User: The target is a protein from Bacillales containing a gamma-glutamylcyclotransferase AIG2-like domain. Its sequence is: MAERRYRVFVYGTLLTGEDNHPIAAPYVRDVRPGKVKGRLYNVGLYPALVLGEEGEVEGEWLTVTEEGLKAMDELEDYGEGRDDNEYERVWVRDVCQPLEGYVYVYRPEKAVGLPLIPSGSWRHRKENM

The starting design is a 90-residue minibinder: MYEYYAARRQLALYNREGHREGMRRTQRLIAEVNAALARLPPGSEAARENRFRRFILQQRLLKYQSDFQSTEAIIRRVERRMEELRRQGQ

In silico complex, binder last:
Amino acid sequence: MAERRYRVFVYGTLLTGEDNHPIAAPYVRDVRPGKVKGRLYNVGLYPALVLGEEGEVEGEWLTVTEEGLKAMDELEDYGEGRDDNEYERVWVRDVCQPLEGYVYVYRPEKAVGLPLIPSGSWRHRKENM
Amino acid sequence: MYEYYAARRQLALYNREGHREGMRRTQRLIAEVNAALARLPPGSEAARENRFRRFILQQRLLKYQSDFQSTEAIIRRVERRMEELRRQGQ
């Protein structure tokens, strides 16, 4: 019986080598670098992505099992149909590659007043200080 | 100008309550997991699954705590601006 798989673009603490990657790691079946259109904001201990036509955000496409998607939903406190989600899980396409899947994002109004990460890279957020 | 900051304040207050509710919801779930763990054999698969879930929820709680603190800082900054503008209108 074939295992269901999902592609999820990650750009913060779920990246390989970052503190929360172990939450996804047991369920990861493939990892590929990627980019999506939008802007990255510094929330403090983690970033938030706002999708848009301007800017690029660097990250990774994780191919995960259904259990992996559920673990990430629990981390992000995402639930279908809720009006109080901190992040929304939406569909996105890679900038250049024929890859698409889910990503956790802020609605634009939630990012008002947060510092922009100009590089679009959580890993390299301190290099532009 | 005052009305702009008043609108930003209202959004920040709303967001702060959302973060507070997220913390409470997450704390309740952690308590439920701890109660379940207390009834499970420590080496069981169920105990391992519950410890992993607790780790996830602990990371979620840290995120909400950070969000709450950031939103508090926004509120303080906006309230200072509103008070400055009120005094200038005197």

What is the site like?

Advisor: It combines a greasy patch around the target's Ile23, Ala71 and Leu75 with an acidic stretch including Glu74, Glu76, Asp77, Asp84 and Glu86. Loops carrying Leu45, Tyr46 and Val112 lie alongside. The binder's second helix makes most of the contacts. All structures and effects here come from computed predictions, not measurements.

User: Each edit is made on the parent, the best design so far. Does Lys63Glu, in the second helix, give a stronger predicted binder, a weaker one, or no change?

Advisor: A far weaker one, by prediction. Lys63 forms a salt bridge with the target's Glu76, lies against its Tyr46 and makes a backbone hydrogen bond to that tyrosine. With glutamate, no reliable binding arrangement emerges, probably because attraction to Glu76 becomes repulsion.

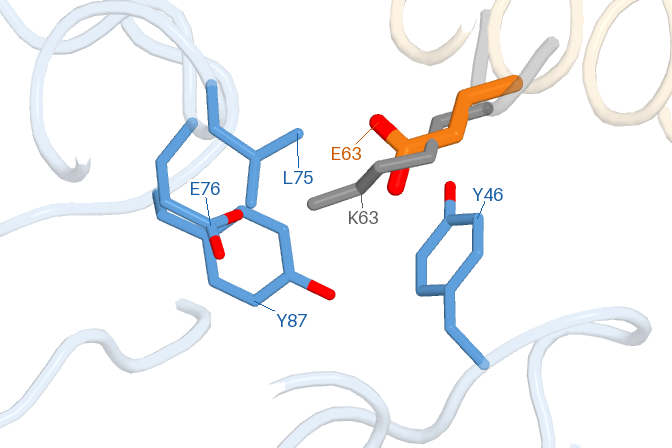
Lys63Glu laid onto the parent's pose near the target's Tyr46 and Glu76, with the old side chain gray, the new one orange and target residues blue. These views use one predicted model apiece and draw its polar contacts as dashes; only those that persist from model to model count as bonds in the text.

User: Is the neighboring Tyr64Glu harmful or helpful to the complex?

Advisor: Very harmful, the model predicts. Tyr64 hydrogen-bonds to the target's Asp77 and rests against both Asp77 and Glu86. The edited binder cannot be placed with confidence. Glutamate likely fails because it removes a hydrogen-bond donor and puts negative charge beside two acids.

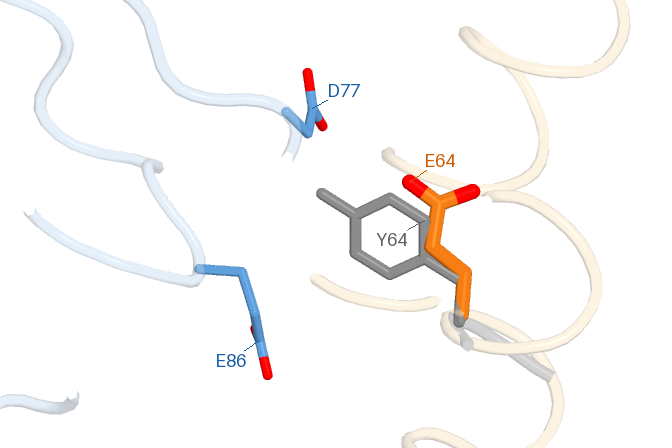
Tyr64Glu laid onto the parent's pose, with the target's Asp77 and Glu86.

User: Good or bad for binding: Ile56Tyr, on the same helix?

Advisor: Predicted to be very bad. Ile56 nestles among the target's Ile23, Ala71, Glu74 and Leu75, whereas tyrosine yields no convincing complex. That hollow seems to suit a compact hydrophobic side chain and to lack room for a long ring with a polar tip.

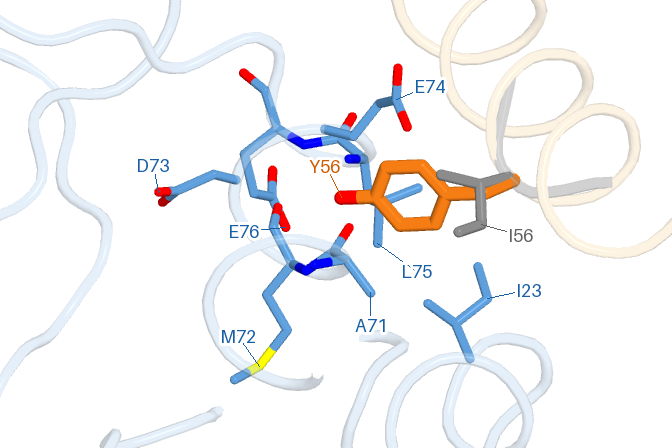
Ile56Tyr laid onto the parent's pose, with the target's Ile23, Ala71, Glu74 and Leu75.

User: Briefly: Asn15Glu, in the first helix, and binding?

Advisor: It severely impairs predicted binding. Asn15 only grazes the target's Lys110, yet glutamate leaves the binder without a dependable placement. So faint a contact does not explain the loss, though repulsion from the target's nearby Glu109 is possible.

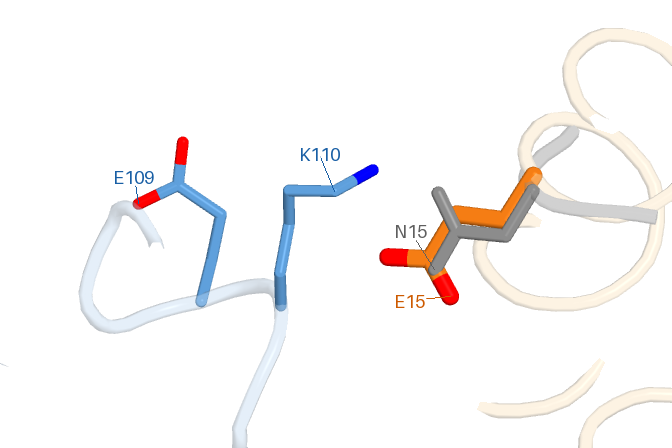
Asn15Glu laid onto the parent's pose, with the target's Glu109 and Lys110.

User: Is Arg25Trp, further along that helix, expected to bind less well than the parent?

Advisor: Yes, much weaker binding is predicted. Arg25 forms salt bridges with the target's Asp77 and Asp84, despite the like charge of its Arg82 nearby. Tryptophan is bulky and neutral, unable to make either bridge, and the model finds no credible complex.

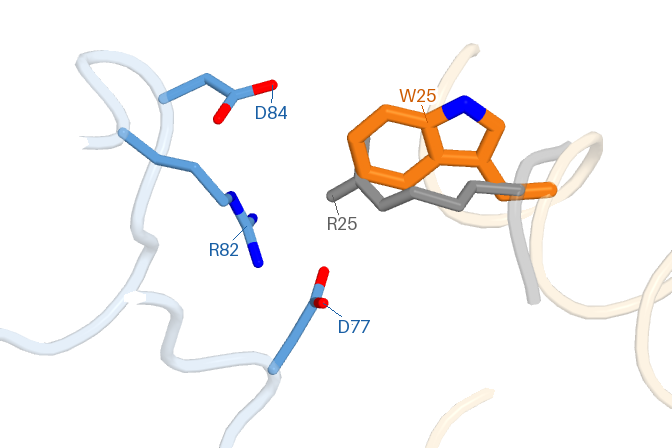
Arg25Trp laid onto the parent's pose, with the target's Asp77, Arg82 and Asp84.

User: And Arg25His: stronger, weaker or unchanged?

Advisor: Far weaker in the prediction, again without a trustworthy placement. Histidine is shorter than arginine and mostly uncharged at neutral pH, so it probably cannot hold the target's two aspartates.

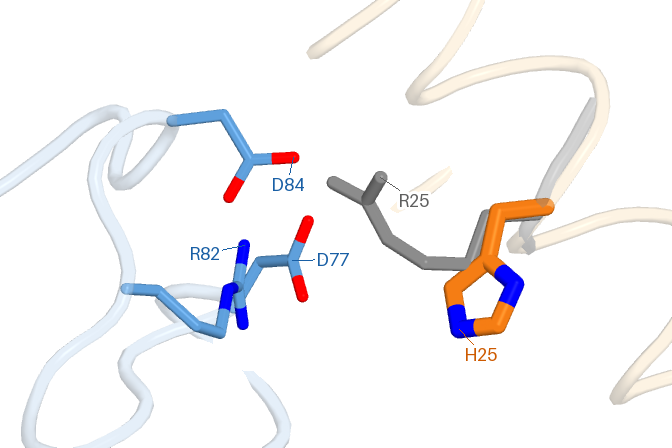
Arg25His laid onto the parent's pose, with the target's Asp77, Arg82 and Asp84.

User: Does Arg60Gln, in the second helix, harm or help?

Advisor: It harms the modelled complex greatly. Arg60 hydrogen-bonds to the backbone of the target's Glu74, lies against Leu75 and Asp77, and forms a salt bridge with Asp77. With glutamine the binder's position becomes uncertain. An amide can still donate hydrogen bonds, so the missing charge and reach are the likely causes.

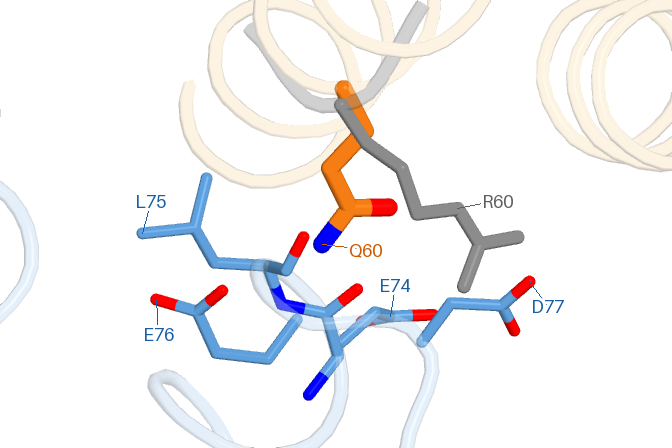
Arg60Gln laid onto the parent's pose, with the target's Glu74, Leu75 and Asp77.

User: Is Gln59Asn, next door, good or bad for binding?

Advisor: Very bad, as computed. Gln59 leans against the target's Asn20 and Ile23, and no firm arrangement is found with asparagine. The amide is the same but the side chain is one carbon shorter, which suggests that reach matters.

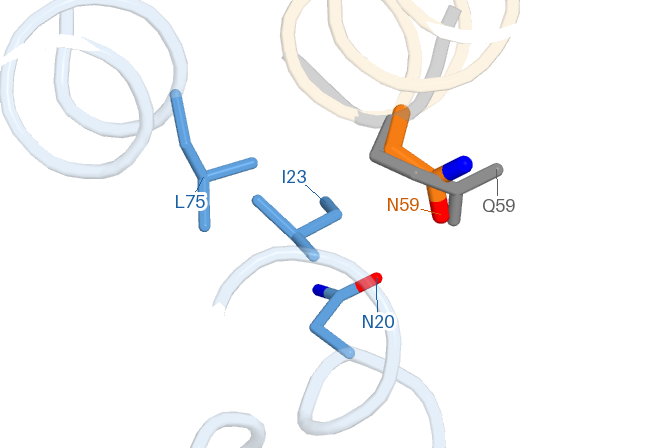
Gln59Asn laid onto the parent's pose, with the target's Asn20, Ile23 and Leu75.

User: In brief, what does Arg25Asn do to binding?

Advisor: It is predicted to impair it badly, leaving no reliable complex. Asparagine is short and neutral, ill suited to bridging the target's Asp77 and Asp84. Large, medium and small replacements all fail here, pointing to the loss they share: arginine's positive charge on a long arm.

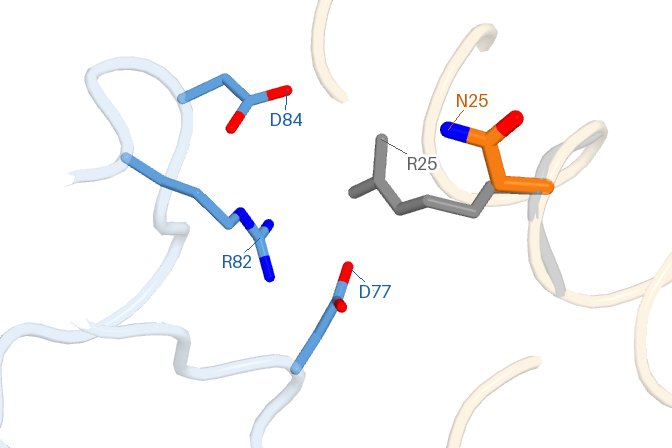
Arg25Asn laid onto the parent's pose, with the target's Asp77, Arg82 and Asp84.

User: Is Arg53Asp, in the second helix, predicted to bind less well than the parent?

Advisor: Yes, far weaker binding is predicted. Arg53 lies along the target's Glu74 and forms a salt bridge with it. The edited binder sits differently, and Asp53 has no consistent contact with the target. Reversing the charge beside Glu74 plausibly drives the shift.

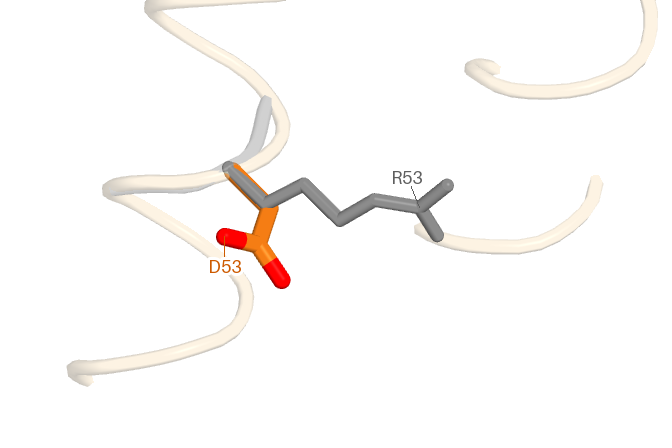
Arg53Asp with the old binder laid onto the new pose, where no target residue is close enough to be drawn.

User: Where does Phe55Tyr, on that helix, fall: stronger, weaker or no change?

Advisor: Stronger, by prediction, and it becomes the parent. Both rings rest against the target's Ile23. Elsewhere, the binder's Gln59 loses touch with the target's Asn20, and its Lys63 loses the backbone hydrogen bond to Tyr46. These contacts do not explain the gain. Perhaps the hydroxyl suits a partly exposed position while the ring keeps its hydrophobic contact.

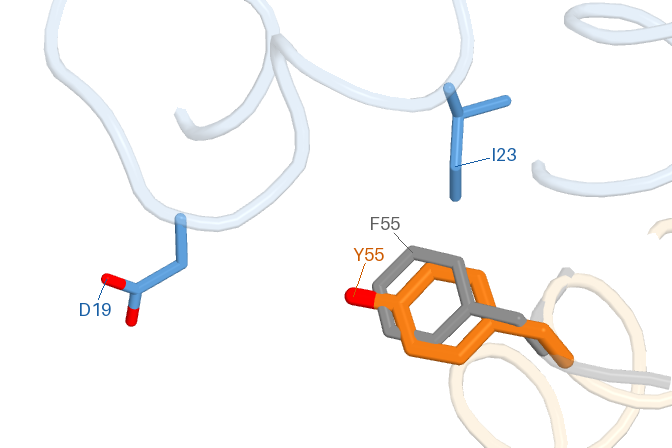
Phe55Tyr, with the target's Asp19 and Ile23.

User: Is Arg8Met, early in the first helix, harmful or helpful?

Advisor: Helpful, the model predicts, so the new parent carries it along with Phe55Tyr. Arg8 only brushes the target's Val112 and Gly113, whereas methionine settles against Val112. A flexible, nonpolar side chain probably suits valine better than a charged one does. Elsewhere, the binder's Asn15 gains a hydrogen bond to the backbone of the target's Glu109, Ile74 meets the target's Leu114, and Lys63 again forms its salt bridge with the target's Glu76.

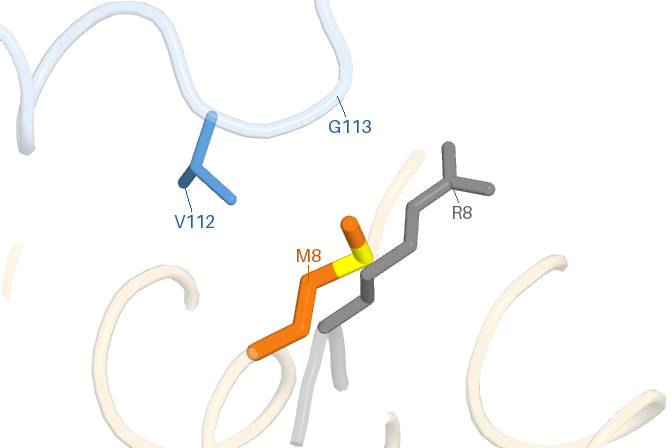
Arg8Met, with the target's Val112 and Gly113.

User: Good or bad for binding: Ser66His, in the second helix?

Advisor: Bad, as modelled, so serine stays. Both side chains touch the target's Leu45, leaving the decline unexplained by the contacts. The larger ring may fit less comfortably against that loop.

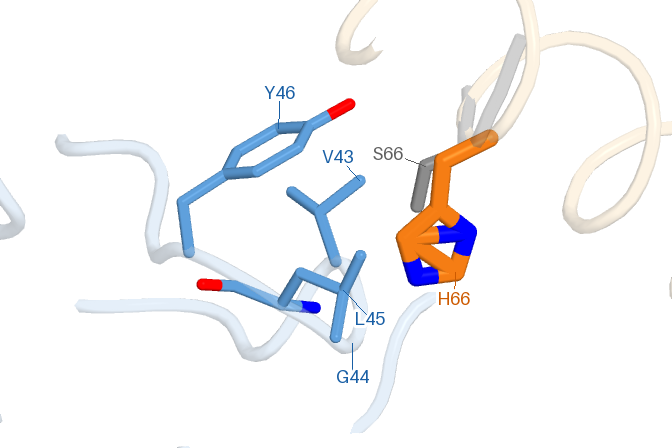
Ser66His, with the target's loop from Val43 to Tyr46.

User: Briefly: Arg77Gln, later in the binder's second helix, and binding?

Advisor: No appreciable effect is predicted, and the parent stands. The binder's Arg77 hydrogen-bonds to the backbone of the target's Gly113, while glutamine makes no lasting contact. That peripheral bond appears dispensable.

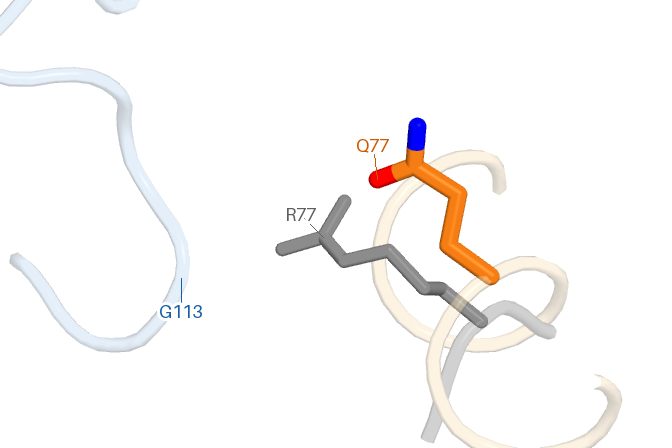
Arg77Gln, with the target's Gly113.

User: Is weaker binding predicted for Leu11Ile, in the first helix?

Advisor: No, comparable binding is predicted, and leucine is kept. Both residues lie against the target's Glu109 and Val112. They match in size and are both hydrophobic, and the different branching seems to matter little.

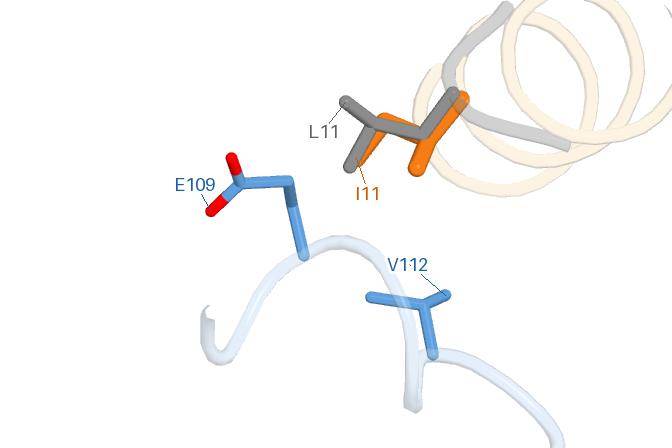
Leu11Ile, with the target's Glu109 and Val112.

User: With Tyr55 and Met8 in the parent, is Gln59Asn stronger, weaker or no different?

Advisor: Far weaker by prediction, so glutamine stays. Gln59 touches the target's Ile23 in this parent. Asn59 instead lies against the target's Trp91 and hydrogen-bonds to its backbone, outside the original site. Shortening this side chain apparently unsettles the interface in both backgrounds, and a new hydrogen bond elsewhere does not compensate.

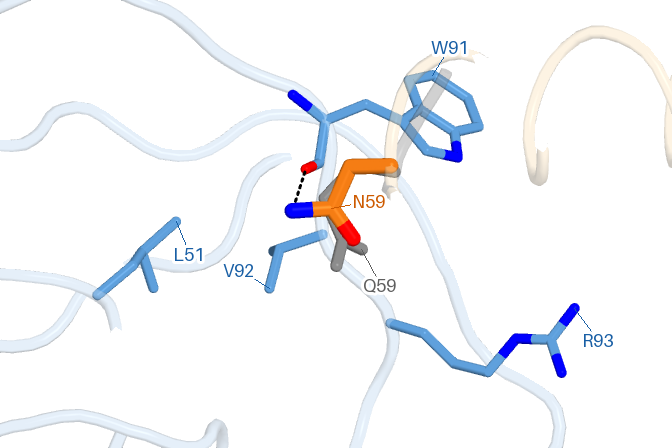
Gln59Asn with the old binder laid onto the new pose, beside the target's Leu51, Trp91, Val92 and Arg93.

User: Which design is best overall?

Advisor: The one carrying Phe55Tyr and Arg8Met, whose interface is confidently modelled and whose predicted binding is far better than the starting design's. Its sequence is: MYEYYAAMRQLALYNREGHREGMRRTQRLIAEVNAALARLPPGSEAARENRFRRYILQQRLLKYQSDFQSTEAIIRRVERRMEELRRQGQ

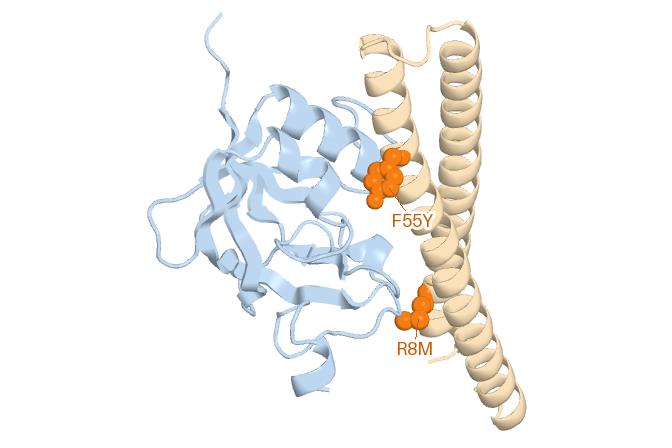
The final complex, with the target pale blue, the binder pale orange and the side chains changed by Arg8Met and Phe55Tyr as orange spheres.

User: What does this target want from a binder?

Advisor: The predictions favor long, positive side chains facing its acids: binder Arg25 for Asp77 and Asp84, Arg53 for Glu74, Arg60 for Asp77, and Lys63 for Glu76. The binder's Tyr64 adds a ring and a hydrogen-bond donor beside Asp77.

Around the target's Ile23, they favor compact, hydrophobic Ile56, full-length Gln59, and tyrosine over phenylalanine at binder position 55. Against the target's Val112, they favor nonpolar side chains, with methionine at position 8 and either leucine or isoleucine at 11. Binder position 77 tolerates glutamine.

They disfavor acids at binder positions 15, 53, 63 and 64, neutral replacements at 25 and 60, a shorter amide at 59, and bulky rings at 56 and 66.